# Mutational analysis of a minibinder against an HTH marR-type domain-containing protein

The target was an HTH marR-type domain-containing protein from Candidatus Pelagibacteraceae.

Target sequence: MSILLKSHASQKLKSKSNISEEFLPDKKKIDIKTFSSKVLTDLYKFSLSKNKLIRFFFSSRLHLILILEIVNAKNNENSFEYLCEKIDKQLGKRTTIQKILNDAIKIGLISKVPSKKDKRIKYFSATNEFTDAIETWILQKN

Starting binder sequence: DFVDILELMSEVAHANNPEGAVSVLREAMTKGKINKEDLKKILKVLLIIYFFGDESDDEREKVEKMIIDLLEEYEELEEQ

All complexes were computed models, and the binding outcomes drawn from them were predictions rather than measurements.

## Round 1: p.Ala13Gly/p.Glu72Ser

The p.Ala13Gly/p.Glu72Ser mutant was predicted to bind about as well as the starting design, which remained the template for further mutation. Binder position 13 kept its hydrogen bond to target Arg61, a backbone interaction that needs no side chain. Position 72 made no stable contact in either form. The pose shifted, with some contacts lost along binder helix 1 and a hydrogen bond gained.

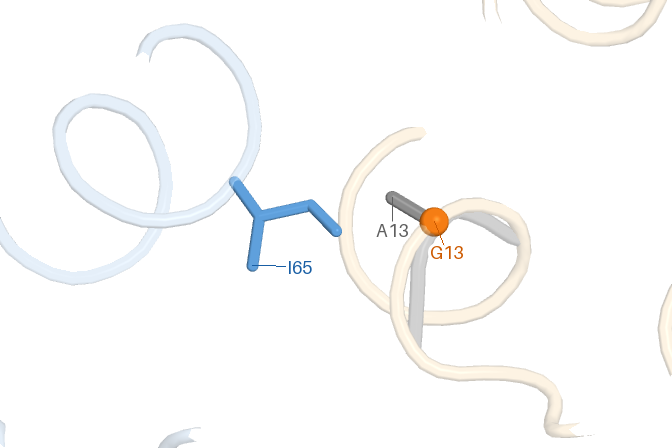
Binder p.Ala13Gly near target Ile65, with the old binder overlaid on the new pose, the old side chain gray, the new one orange and the target residue blue. Here and below, any dashes link polar atoms that lie close in one sampled model; only those that persist from model to model count as bonds in the text.

## Round 2: p.Met9Gln

With p.Met9Gln, the binder was predicted to hold the target far less firmly, and the template was kept. Binder Met9, in helix 1, had rested against target Phe57, Leu68 and Trp137, whereas the mutant could not be placed reliably. Glutamine is similar in length but polar, suggesting that this hydrophobic patch needed a nonpolar partner.

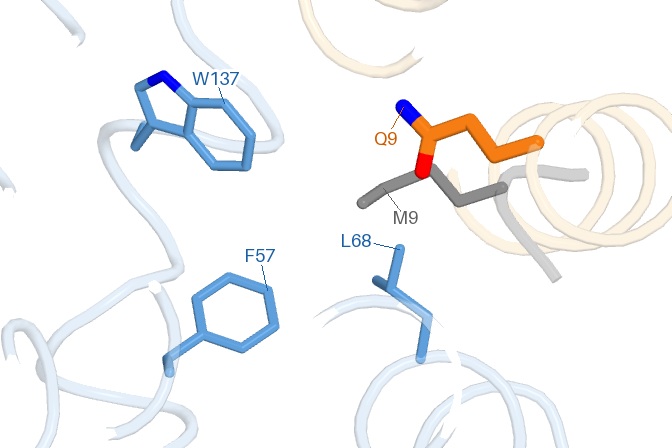
Binder p.Met9Gln with target Phe57, Leu68 and Trp137.

## Round 3: p.Ile5Trp/p.Ala15Ile

Taking on p.Ile5Trp/p.Ala15Ile was expected to impair engagement with the target, so neither mutation was retained. Binder Ile5 had packed against target Ile138, and the backbone of binder loop residue Ala15 had hydrogen-bonded to target Arg61. The mutant yielded no dependable pose. Either larger side chain may have crowded the interface.

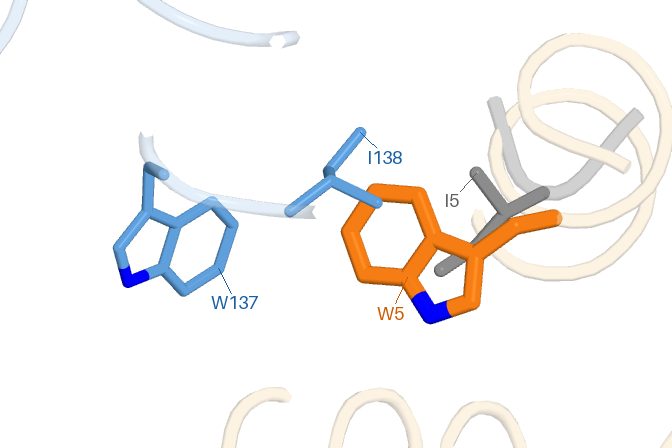
Binder p.Ile5Trp with target Trp137 and Ile138.

## Round 4: p.Ala13Val/p.Phe51Tyr/p.Glu64Phe

The outcome of p.Ala13Val/p.Phe51Tyr/p.Glu64Phe was no real change in predicted binding, and the template stood. In a shifted pose, binder Val13 added packing against target Ile65. Binder Phe64 met target Ile32, Phe35 and Ser36, whereas the glutamate had only grazed target Leu40. Binder Tyr51, however, lost the phenylalanine's contacts with target Leu5 and Leu43, so gains and losses may have cancelled.

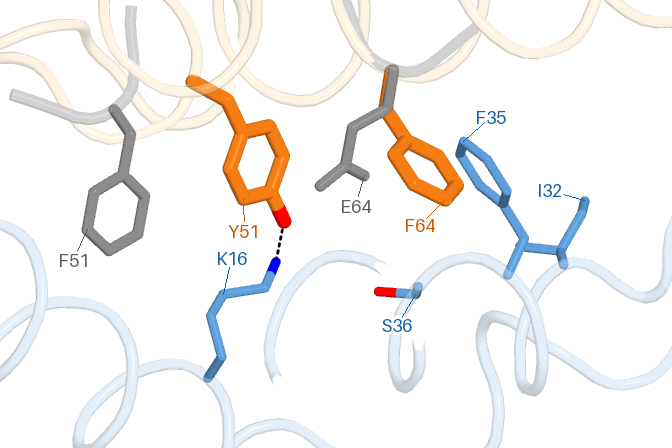
Binder p.Phe51Tyr/p.Glu64Phe with target Lys16, Ile32, Phe35 and Ser36, the old binder overlaid on the new pose.

## Round 5: p.Lys36Glu/p.Phe52Glu

Mutant p.Lys36Glu/p.Phe52Glu showed enhanced predicted binding and became the template. Binder loop residue Phe52 had lain against target Leu4 and Leu5. In the new pose, Glu52 instead contacted target Ser60 and hydrogen-bonded to the backbone of target Arg61, while binder Glu64 gained a hydrogen bond to target Tyr44.

Binder position 36 had no lasting contact before or after. A polar anchor in the loop was therefore the likelier explanation, although neither mutation was tested alone.

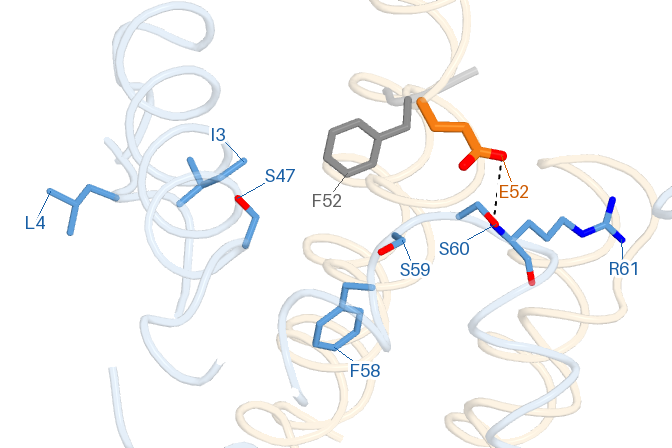
Binder p.Phe52Glu with target residues including Leu4, Phe58, Ser60 and Arg61.

## Round 6: p.Ile67Met

The p.Ile67Met mutant roughly matched the template in predicted binding and was not adopted. Binder Ile67, in helix 4, had only brushed target Leu40 and Leu43, and methionine made no persistent contact. Although the pose moved, this peripheral position appeared to tolerate either hydrophobic side chain.

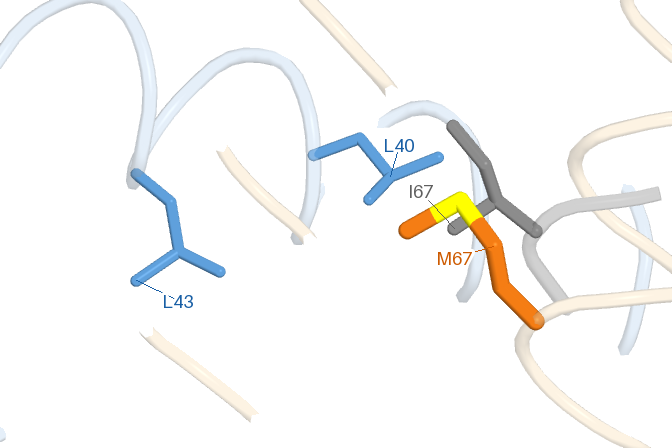
Binder p.Ile67Met with target Leu40 and Leu43.

## Round 7: p.Ser10Leu

With p.Ser10Leu, the modelled binder held the target more firmly, and the mutation was carried forward. Binder Ser10 had touched only target Leu68, whereas leucine also reached target Glu69 and Asn72. The larger nonpolar side chain probably filled space between binder helix 1 and this target helix, covering surface that serine had left exposed. Even polar residues offer carbon atoms for such packing.

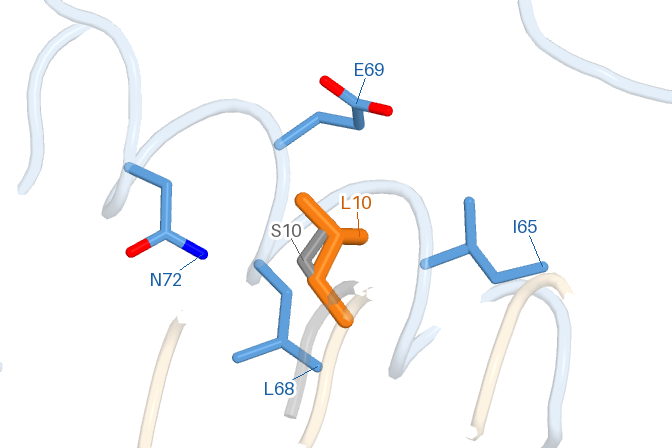
Binder p.Ser10Leu with target Ile65, Leu68, Glu69 and Asn72.

## Round 8: p.Ile49Val/p.Ile68Glu

Taking on p.Ile49Val/p.Ile68Glu was predicted to impair engagement severely, and the template was unchanged. Binder Val49 kept contact with target Arg61 but lost target Leu64. Binder Ile68 had packed against target Ser36 and Leu40, whereas glutamate met target Ile32 in a displaced pose. Shortening one hydrophobic side chain and charging another may have loosened both helices 3 and 4.

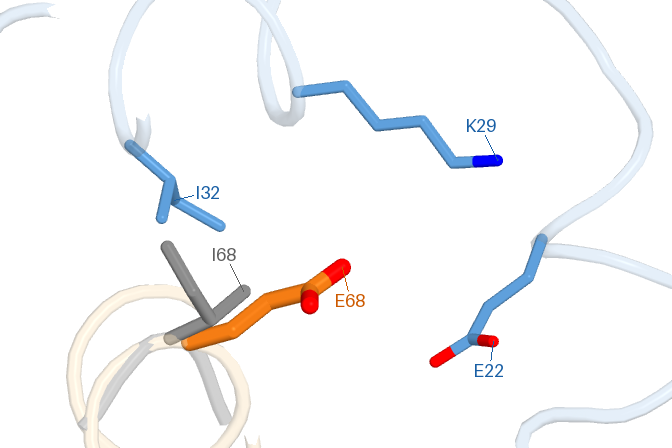
Binder p.Ile68Glu with target Glu22, Lys29 and Ile32, the old binder overlaid on the new pose.

## Round 9: p.Lys44Leu/p.Leu70Thr

The outcome of p.Lys44Leu/p.Leu70Thr was a loss in predicted binding, and the pair was dropped. Binder Lys44, in helix 3, had hydrogen-bonded to the backbone of target Leu43 and Phe46. Leucine packed against both, but its side chain cannot donate hydrogen bonds, which may explain the decline. Binder position 70 made no stable contact, although threonine there could have affected the fold.

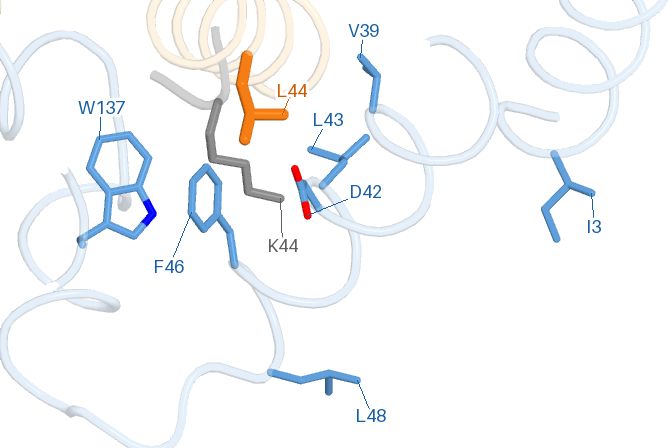
Binder p.Lys44Leu with target residues including Asp42, Leu43, Phe46 and Trp137.

## Round 10: p.Glu7Asn/p.Lys44Ile/p.Tyr74Trp

Mutant p.Glu7Asn/p.Lys44Ile/p.Tyr74Trp showed greatly diminished predicted binding and was discarded. Binder Asn7 lost the glutamate's salt bridge to target Lys74. Binder Ile44 touched target Leu43 without the lysine's hydrogen bonds, and binder Trp74 lost the tyrosine's contact with target Phe35. With three helices affected and the pose altered, the cost could not be assigned to one mutation.

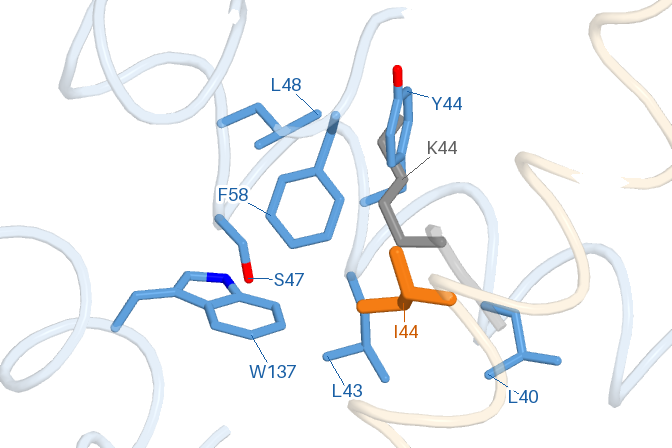
Binder p.Lys44Ile with target residues including Leu43, Tyr44, Phe58 and Trp137.

## Round 11: p.Leu10Tyr/p.Lys41Trp/p.Glu72Val

When p.Leu10Tyr/p.Lys41Trp/p.Glu72Val was introduced, the computed verdict was a large impairment of binding, so the template stayed. Binder Tyr10 kept the leucine's partners and added a hydrogen bond to target Glu69, while binder Val72 lost contact with target Ile32. Binder Trp41 still packed against target Phe46 and Trp137 but lacked the lysine's hydrogen bonds to the backbone of target Trp137, Ile138 and Gln140. Losing those bonds at the end of a target helix plausibly contributed.

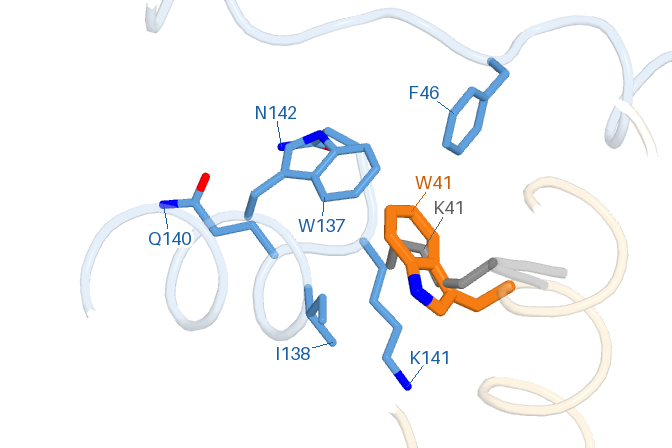
Binder p.Lys41Trp with target residues including Phe46, Trp137, Ile138 and Gln140.

## Round 12: p.Ile49Val

Against p.Ile49Val alone, the template was predicted to be the better binder and was retained. Valine, one carbon shorter, again kept target Arg61 but lost target Leu64 as the pose shifted, implying that isoleucine's reach mattered. The decline was smaller than in round 8, suggesting that p.Ile68Glu had added its own penalty there.

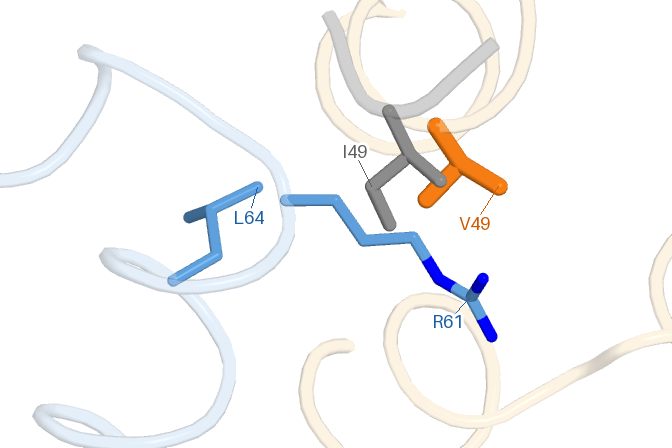
Binder p.Ile49Val with target Arg61 and Leu64.

## Round 13: p.Glu7Leu/p.Lys44His/p.Glu75Ser

With p.Glu7Leu/p.Lys44His/p.Glu75Ser, the binder was expected to hold the target much less firmly, and the mutations were set aside. In the template, binder Glu7 paired with target Lys74, binder Lys44 bonded to the target backbone, and binder Glu75 lay against target Ile32 and Phe35. The mutant's placement was too uncertain to show which change mattered.

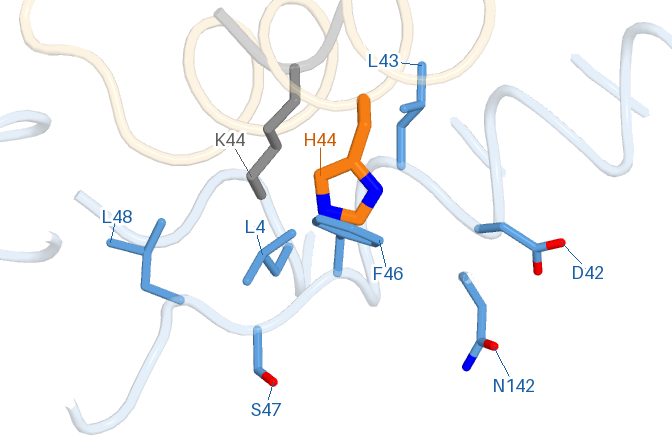
Binder p.Lys44His overlaid on the earlier design's pose, with target residues including Asp42, Leu43, Phe46 and Asn142.

## Round 14: p.Phe2Val/p.Lys41His/p.Ile48Lys

Taking on p.Phe2Val/p.Lys41His/p.Ile48Lys was predicted to enhance engagement, and this mutant became the template. Binder Ile48 had contacted target Met1 and Phe58. Lysine lay against target Phe46, Phe58, Ser60 and Leu64 and hydrogen-bonded to the Phe58 backbone, apparently using both its hydrocarbon stem and its amino tip.

Binder His41 preserved hydrogen bonds to the backbone of target Trp137 and Gln140, which tryptophan had not. Binder Val2 kept target Glu135 and Ile138 and exchanged target Ile134 for Leu139. The contribution of each mutation remained unresolved.

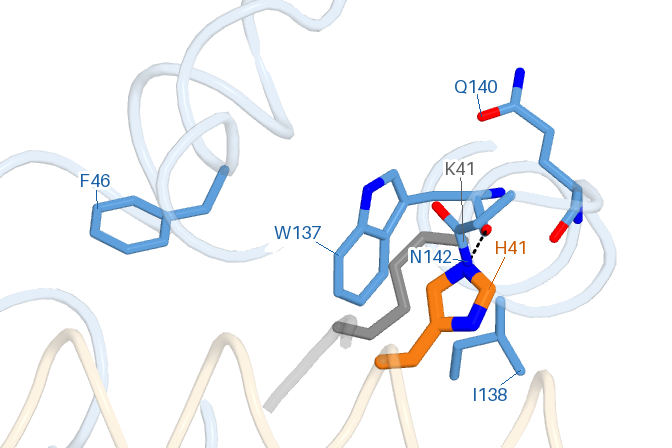
Binder p.Lys41His with target Phe46, Trp137, Ile138, Gln140 and Asn142.

## Round 15: p.Glu64Ile/p.Leu71Val

The outcome of p.Glu64Ile/p.Leu71Val was a large loss in predicted binding, and neither mutation was kept. Binder Glu64 had packed against target Leu40 and hydrogen-bonded to target Tyr44, whereas isoleucine met target Phe35 instead. Binder position 71 went from grazing target Val39 to contacting target Ile19, Ser20 and Leu24. The new packing came with a changed pose and apparently did not replace what was lost.

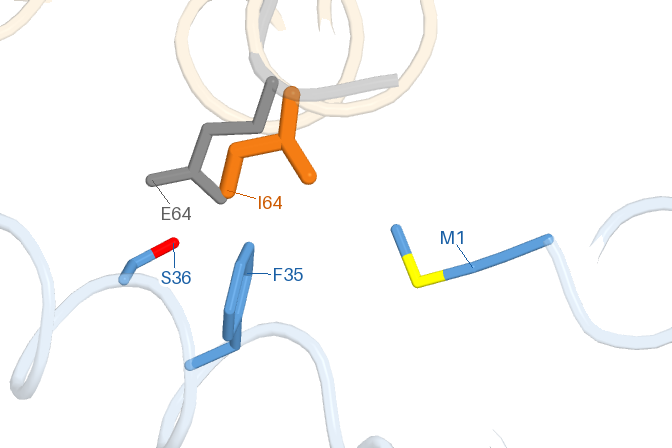
Binder p.Glu64Ile with target Met1, Phe35 and Ser36, the old binder overlaid on the new pose.

## Round 16: p.Leu10Gly/p.Lys44Glu/p.Glu75Asp

Mutant p.Leu10Gly/p.Lys44Glu/p.Glu75Asp showed sharply diminished predicted binding, leaving the template in place. Binder Gly10 gave up nearly all of the leucine's packing, and glycine also tends to destabilize helices. Charge reversal at binder position 44 was accompanied by loss of packing against target Leu43 and Phe58 and of a hydrogen bond to target Asn142. Both were likelier causes than binder position 75, which went from no stable contact to skimming target Lys6.

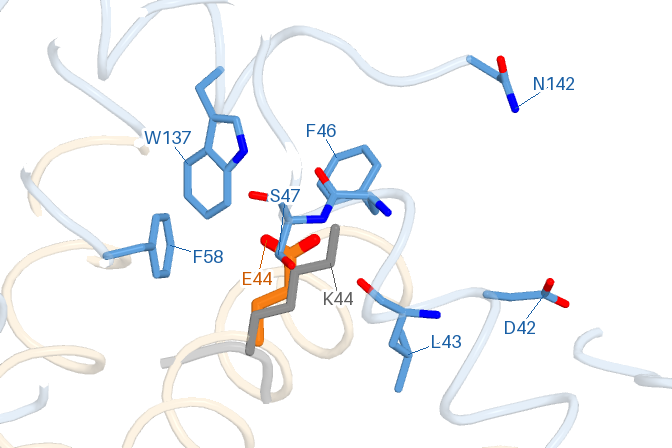
Binder p.Lys44Glu with target residues including Leu43, Phe46, Phe58, Trp137 and Asn142.

## Round 17: p.Leu43Phe/p.Glu75Phe

When p.Leu43Phe/p.Glu75Phe was introduced, the predicted verdict was severe impairment of binding, and the template was kept. Binder Leu43 had packed against the target's own Leu43, while binder Glu75 had no regular partner. No reliable complex emerged for the mutant. An aromatic ring may have been too bulky for the leucine pairing, but contacts could not confirm this.

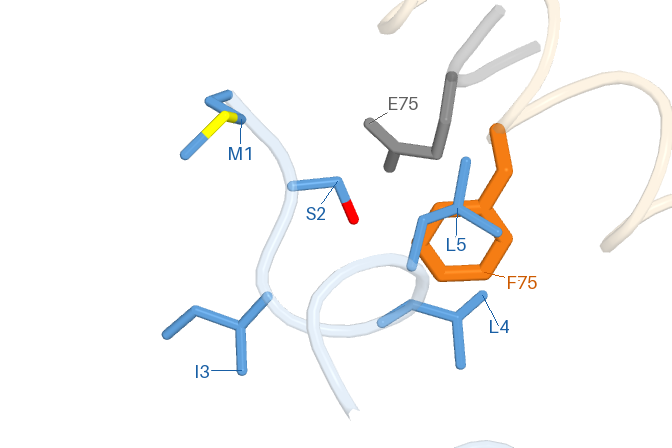
Binder p.Glu75Phe overlaid on the earlier design's pose, with target Met1 through Leu5.

## Round 18: p.Lys40Tyr/p.Phe51Tyr

Against p.Lys40Tyr/p.Phe51Tyr, the template was predicted to be by far the better binder and was retained. Binder position 40 switched from target Leu43 to Val39, and binder position 51 lost a marginal contact with target Tyr44. The adjacent binder Glu52 also lost its packing against target Ser60. These modest changes did not readily explain so large a decline.

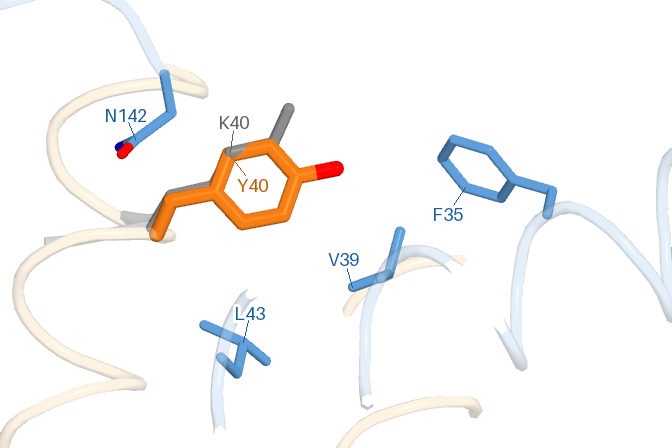
Binder p.Lys40Tyr with target Phe35, Val39, Leu43 and Asn142.

## Round 19: p.Glu7Gly/p.Leu10Met/p.Lys48Arg

With p.Glu7Gly/p.Leu10Met/p.Lys48Arg, the modelled binder held the target less firmly, and the mutations were not adopted. Binder Gly7 kept a backbone hydrogen bond to target Asn72 but lost the salt bridge to target Lys74, while binder Met10 retained the leucine's partners. Binder Arg48 added a hydrogen bond to the backbone of target Ser59 but no longer packed against target Phe46 or Ser60. The lost ion pair and packing may have outweighed that bond.

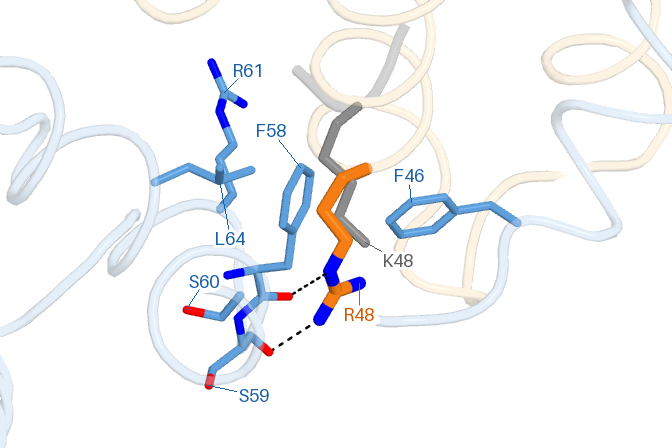
Binder p.Lys48Arg with target Phe46, Phe58, Ser59, Ser60, Arg61 and Leu64.

## Final design: p.Phe2Val/p.Ser10Leu/p.Lys36Glu/p.Lys41His/p.Ile48Lys/p.Phe52Glu

The best design combined the mutations from rounds 5, 7 and 14. It was predicted to bind far better than the starting design, and its interface was modelled with confidence.

Final binder sequence: DVVDILELMLEVAHANNPEGAVSVLREAMTKGKINEEDLKHILKVLLKIYFEGDESDDEREKVEKMIIDLLEEYEELEEQ

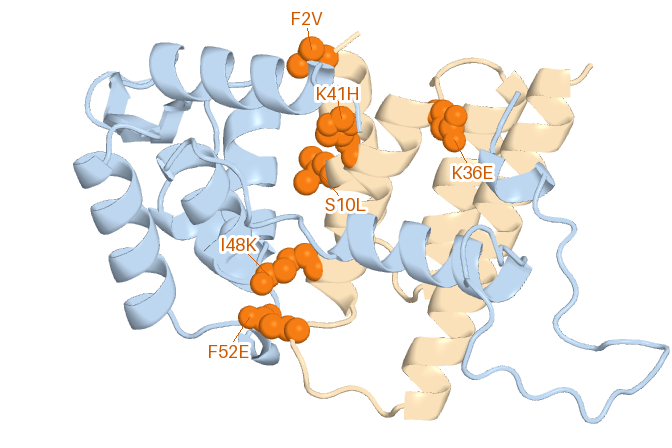
The final complex, with the target pale blue, the binder pale orange and the side chains that differ from the start shown as orange spheres.

## What the predictions favored

On binder helix 1, the predictions favored nonpolar side chains. Met9 lay against target Leu68, Trp137 and Ile138, and binder Leu10 against target Leu68, Glu69 and Asn72, with both preferences supported by single mutations. Binder Val2, Ile5 and Leu6 extended the packing around target Ile138. Binder Glu7 supplied an acidic partner for target Lys74, although its role was never isolated.

On binder helix 3, they favored hydrophobic packing combined with hydrogen-bond donors. Binder Leu43 and Leu47 covered target Leu43, and binder Ile49 reached target Leu64 where valine did not. Binder His41 and Lys48 bonded to the target backbone, and binder Lys44 to target Asn142. Every variant that replaced Lys44 was predicted to bind less well, though each carried other mutations.

In the following loop and helix 4, the favored design placed binder Glu52 at the backbone of target Arg61, binder Glu64 at target Tyr44, and nonpolar binder Ile68 against target Ser36 and Leu40. The need for glutamate at position 64 was uncertain, since a variant with phenylalanine there had matched the starting design.

The predictions argued against a polar residue at binder position 9, smaller residues at 10 or 49, and probably a negative charge at 68. Less directly, they disfavored removing the polar interactions at binder positions 7, 41 and 44 or adding aromatic bulk at 5, 40, 41 and 43.